Designing a minibinder for a Ktedonobacteria response regulator

How does a small protein grip a surface where greasy side chains lie among arginines and lysines? Covering nonpolar groups is favorable, but burying a charge without a partner is costly. That is the problem posed by this mostly helical site on a DNA-binding response regulator from Ktedonobacteria.

Target: MSLKVLIAEAQEVLRIGLRSILTSDTRVSEVHDVRDERNLHLYLANNKPDLVIVNQNLLADISILQTKNFVILAVEPNITTLKAAYEYGARGYLSVNVSAELLRTLLRPSKDAFLVEPTLVPAVMEFVFDKQIPAVPNETLLTPREKEIVRLLRKGYDRSSIARQLCITETTLKTHMKNIAKKRSTALFSKT

Starting binder, 64 residues in three helices: MEERRLRRAEEAFAFFLAAKARLKARGYSDEEAYDNADFVYLYYYHFGDDDDDDIGDEYRRALQ

Every structure and binding outcome here comes from computation, not experiment. Each mutant is compared with the parent sequence, meaning the best design so far. All swaps are in the binder, and residues numbered above 64 belong to the target.

1. Do H46M and Y59D leave binding intact? Prediction: No, they impair it. In the parent, His46 of the second helix lies against target Leu153 and hydrogen-bonds through its backbone to Arg159, while Tyr59 of the third helix covers Leu188 and Phe189. The mutant cannot be placed reliably on the target. Aspartate seems a poor cover for that greasy pair, but either swap could be responsible.

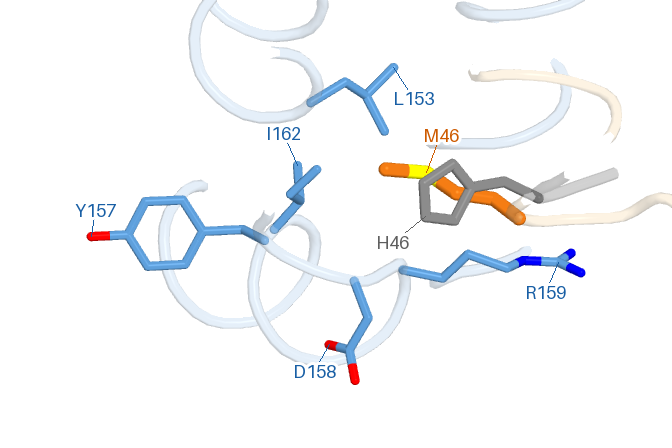
H46M near Leu153 and Arg159, with the old side chain gray, the new one orange and target residues blue. Only one of the repeated predictions is pictured each time, with dashes for its possible hydrogen bonds; the discussion ignores those that don't recur across predictions.

2. Is binding lower or higher after V40S and D54Y? Prediction: Lower. Val40, in the second helix, only grazes target Leu188, while Asp54, in the third, forms a salt bridge with Lys178. No dependable binding arrangement emerges. Tyrosine cannot replace that charge pairing, and serine may weaken the helix.

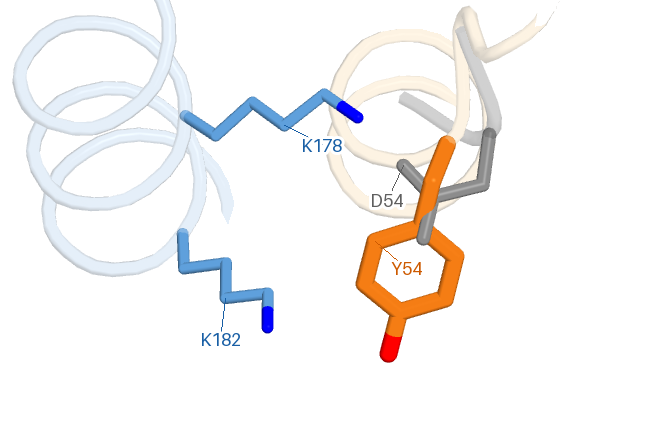
D54Y beside target Lys178 and Lys182.

3. We need a binder at least as good as the parent sequence. Does the mutant with L42T and F47A clear that bar? Prediction: No, it falls short. On the second helix, Leu42 rests on target Leu153, and Phe47 lies among Arg159, Leu173, Lys174 and Met177. Both swaps remove nonpolar bulk, which may be why the mutant finds no convincing fit.

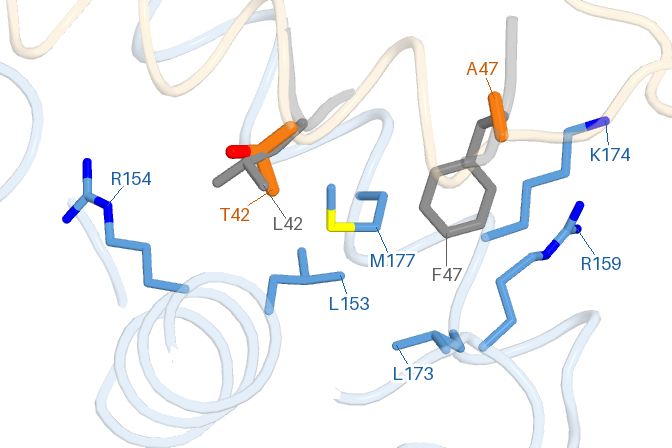
F47A and L42T with target Leu153, Arg159, Leu173, Lys174 and Met177.

4. Does H46N make the binder less effective? Prediction: No, it is about equally effective. The binder shifts, but asparagine keeps histidine's contact with target Leu153 and the backbone hydrogen bond to Arg159. The ring appears dispensable. With nothing gained, the parent stays.

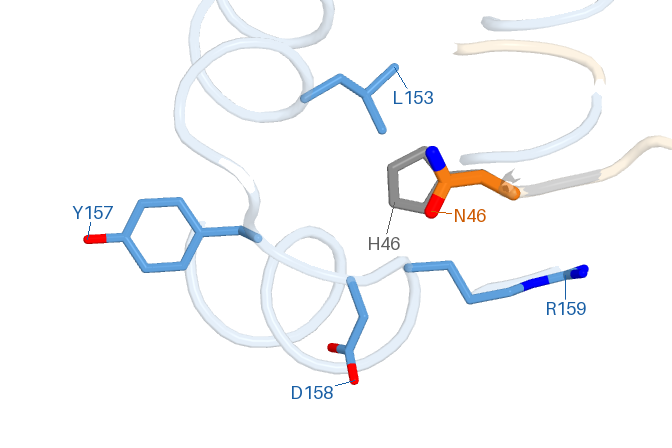
H46N near target Leu153, Tyr157, Asp158 and Arg159.

5. What are L23S and D35F likely to do to binding? Prediction: Likely very little. Leu23, in the first helix, touches target Ala187 and Leu188, whereas serine merely brushes Leu188. In the second helix, Asp35 gives up salt bridges with Arg154 and Arg184, while Phe35 meets Val136 and makes a backbone hydrogen bond to Arg184. Binder Tyr41 also reaches Val121. Gains may offset losses, and the parent is kept.

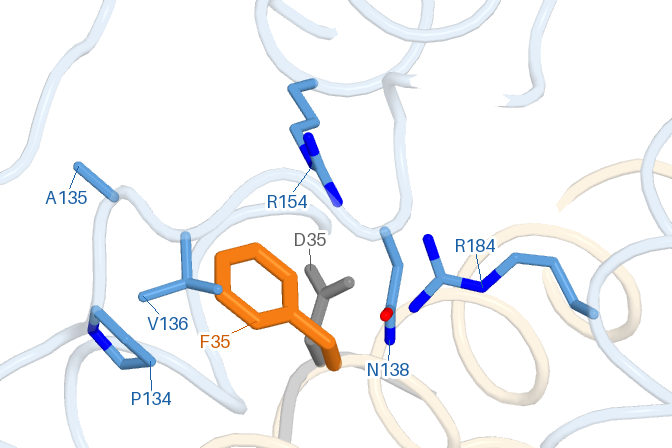
D35F among target Val136, Arg154 and Arg184.

6. Does binding survive F47E and Y59N intact? Prediction: No, it is impaired. The Phe47 ring leaves its place by target Leu173 and Met177, the Tyr59 ring leaves Leu188 and Phe189, and the complex becomes uncertain. Glutamate might look suited to nearby Arg159 and Lys174, but these polar replacements probably sacrifice too much packing between them.

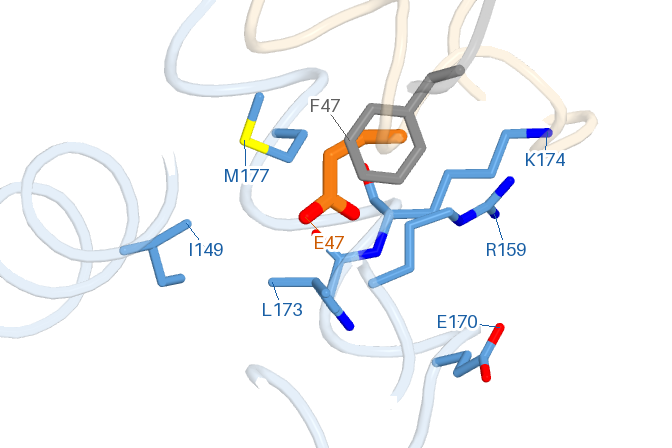
F47E near target Arg159, Leu173, Lys174 and Met177.

7. Is binding lower or higher with R22K and Y43K? Prediction: Lower. Arg22, in the first helix, leans on target Leu188, and Tyr43, in the second, covers Met177 and Ala181. No trustworthy placement is found for the mutant. R22K preserves charge, so suspicion falls more on Y43K, which puts a positive charge on a nonpolar patch near Lys178, though neither swap is tested alone.

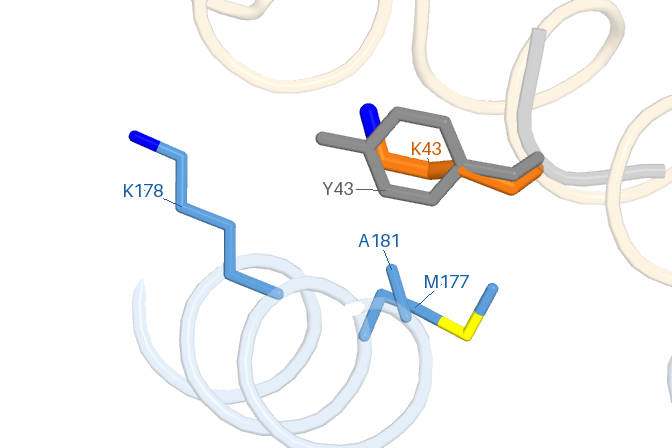
Y43K beside target Met177, Lys178 and Ala181.

8. Does the mutant with D35L and H46Q measure up to the parent? Prediction: Yes, and surpasses it. Leu35 trades aspartate's salt bridges for a backbone hydrogen bond to target Arg184. Gln46 keeps histidine's contacts, packs against Asp158 and Arg159, and adds a hydrogen bond to the Arg159 backbone, plausibly because its flexible amide can reach it. As the binder shifts, Asp38 pairs with Arg184, and Asp53 replaces Asp52 as a partner of Lys174. The credit cannot be divided, and both swaps enter the parent sequence.

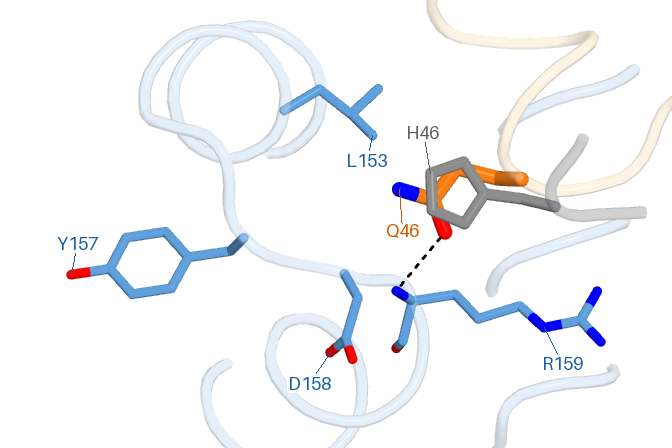
H46Q with target Leu153, Tyr157, Asp158 and Arg159.

9. Does F47Y render the binder less effective? Prediction: No, more effective. Tyrosine keeps phenylalanine's contacts with target Arg159, Lys174 and Met177 but loses Leu173. Elsewhere, binder Phe13 reaches Val116 and Val121, Phe39 reaches Leu153, and Asp53 lets go of Lys174. A ring with a polar tip may suit these partly charged surroundings, although no new hydrogen bond appears. The swap is carried forward.

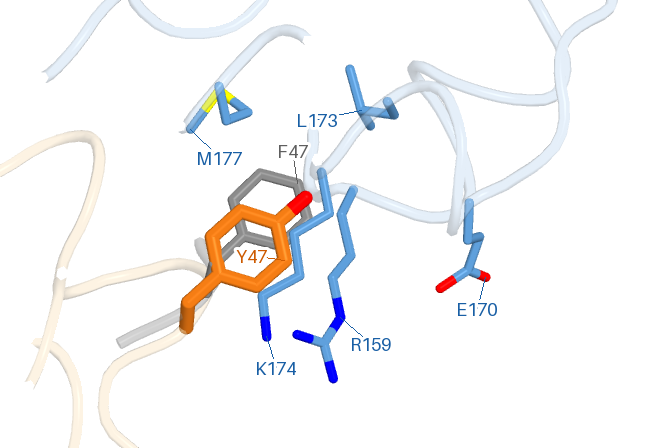
F47Y among target Arg159, Leu173, Lys174 and Met177.

10. What is the likely effect of N36I and D38E, both in the second helix? Prediction: Likely enhanced binding. Asn36 hardly reaches target Arg184 and Ala187, whereas isoleucine settles against Arg184 and Leu188. Glu38 drops aspartate's salt bridge with Arg184 but keeps the one with Arg154 and now packs against that residue too. The binder shifts, bringing Ile55 onto Ala181 and losing a few contacts, including the Leu35 hydrogen bond. Closer packing may explain the gain, and both swaps join the parent.

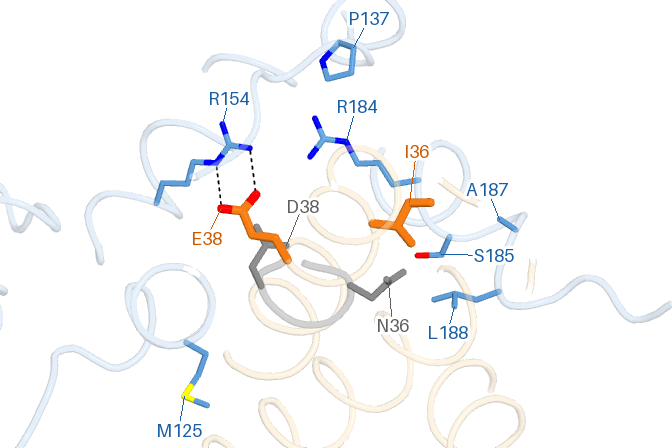
D38E and N36I near target Arg154, Arg184 and Leu188.

11. Do Q46F and Y47E leave binding intact? Prediction: No, they impair it severely. Gln46 by now hydrogen-bonds to the backbone of target Tyr157 as well as Arg159, which a phenylalanine side chain cannot do. Glutamate also strips the neighboring ring from Met177. The mutant has no credible binding geometry, perhaps because adjacent anchors go together.

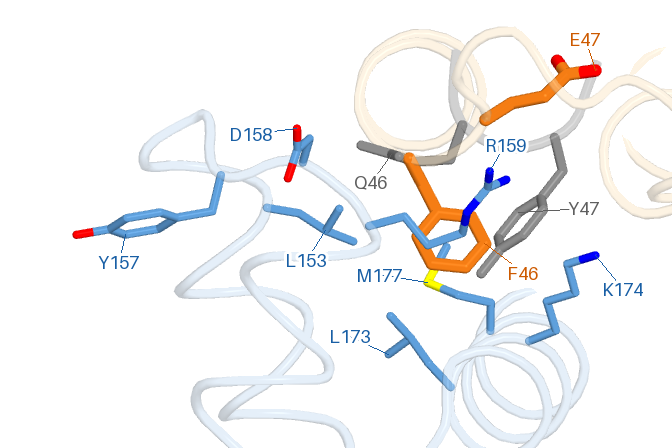
Q46F and Y47E with target Leu153, Tyr157, Arg159, Lys174 and Met177.

12. Is binding lower or higher after L6R and Y45R? Prediction: Higher. Leu6, in the first helix, only skims target Leu102, and Arg6 has no lasting contact. Tyr45, in the second helix, has none either, and Arg45 just brushes Thr119. These contacts do not explain the improvement. Both arginines pass into the parent sequence.

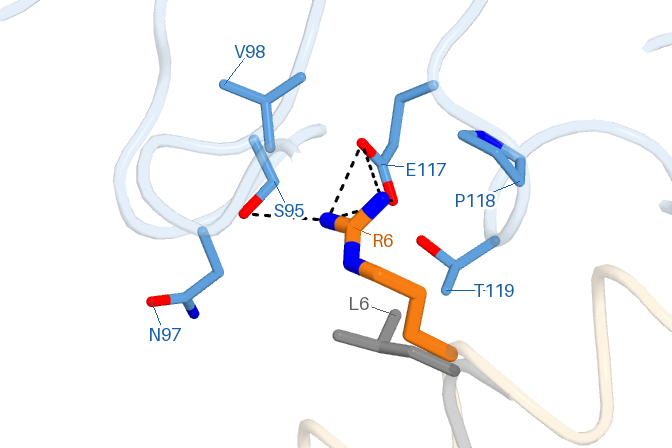
L6R with target Asn97, Glu117, Pro118 and Thr119.

13. Is the mutant with I36Y and L42Y at least as good as the parent? Prediction: No, it falls far short. Tyr36 keeps isoleucine's contact with target Arg184 but loses Leu188. Tyr42 spreads beyond Leu153 to Pro122 and Arg154. Despite some new packing elsewhere, binder Arg26 and Gln46 lose their hydrogen bonds to Ala187 and Tyr157, and Asp50 loses its salt bridge with Arg159. The larger rings may pry these polar partners apart.

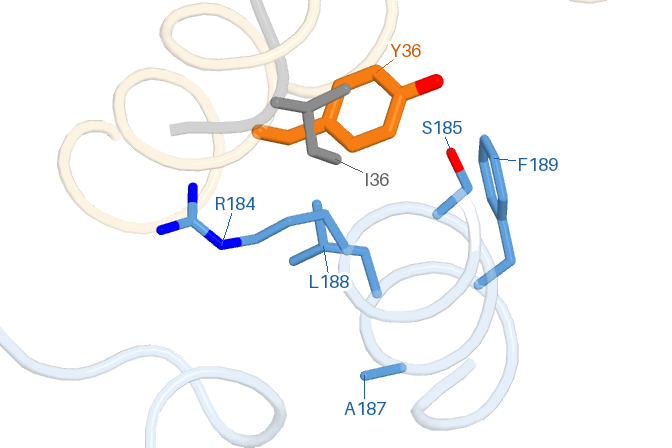
I36Y beside target Arg184, Ala187 and Leu188.

14. Do F39L and R45Y make the binder less effective? Prediction: Yes, far less effective. Phe39, midway along the second helix, nestles against target Val150, Met177, Ile180 and Ala181, while Arg45 scarcely meets Thr119. The mutant cannot be positioned with confidence. Because earlier parents tolerate Tyr45, the likelier cause is that leucine underfills this nonpolar patch.

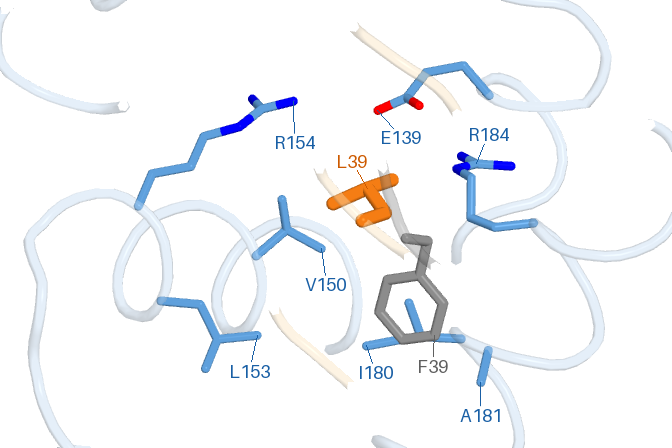
F39L among target Val150, Leu153, Ile180 and Ala181.

15. What is L63R likely to do to binding? Prediction: Likely diminish it greatly. Leu63, at the end of the third helix, now makes only glancing contact with target Leu188, yet with arginine no reliable complex emerges. So slight a contact does not explain the loss. Leucine may help hold the binder's own helices together.

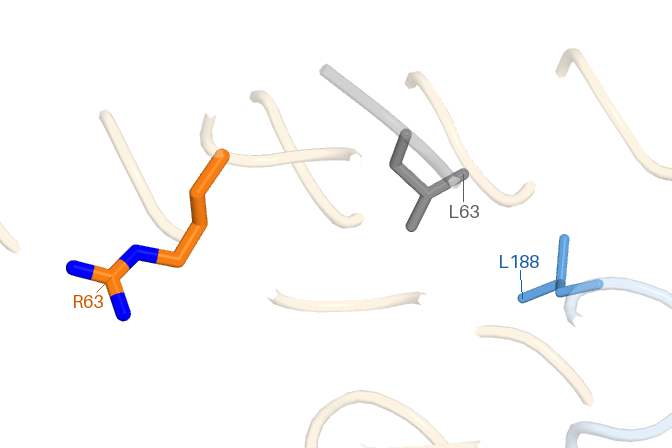
L63R near target Leu188.

16. Does Q46E leave binding intact? Prediction: Yes, essentially untouched. Glutamate keeps the contact with target Asp158 and the hydrogen bonds with Arg159, but loses packing on Leu153 and Arg159 and the bond to Tyr157. Binder Ile55 gains contact with Lys182. The retained Arg159 bonds may be what matters most here, and the parent keeps glutamine.

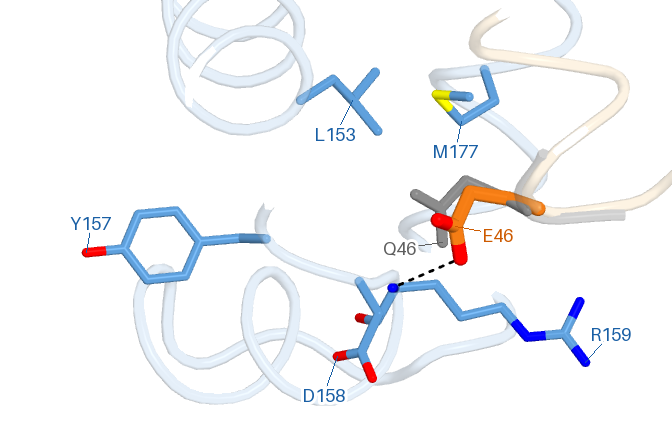
Q46E with target Leu153, Tyr157, Asp158 and Arg159.

The best design is mutant 12, which carries L6R, D35L, N36I, D38E, Y45R, H46Q and F47Y. It is predicted to bind far better than the starting binder, with a confidently modelled interface.

Final binder: MEERRRRRAEEAFAFFLAAKARLKARGYSDEEAYLIAEFVYLYYRQYGDDDDDDIGDEYRRALQ

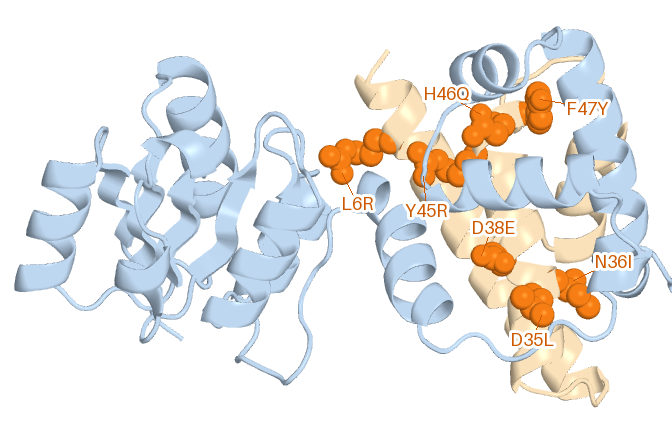
The final complex, with the target pale blue, the binder pale orange and side chains that differ from the start as orange spheres.

What does this target want from a binder? The predictions favor a second helix that carries a nonpolar center: Phe39 against target Val150, Met177, Ile180 and Ala181, rings at 43 and 47 over Met177, and mid-sized aliphatic side chains at 36 and 42 against Leu188 and Leu153. At 47, tyrosine is preferred to phenylalanine. Position 46 suits a polar side chain such as glutamine that can bond to the target backbone at Arg159, while 35 need not be charged. Around this center, the favored design pairs Glu38 with Arg154, Asp50 with Arg159 and Lys174, and Asp54 with Lys178, and lays Tyr59 on Phe189.

The predictions discourage shrinking the side chains at 39 and 47, replacing the rings at 43, 47 or 59 with charged or small polar residues, crowding 36 and 42 with tyrosines together, making 46 nonpolar, and putting arginine at 63. Only the last of these warnings rests on a single swap; the others are inferred from paired ones.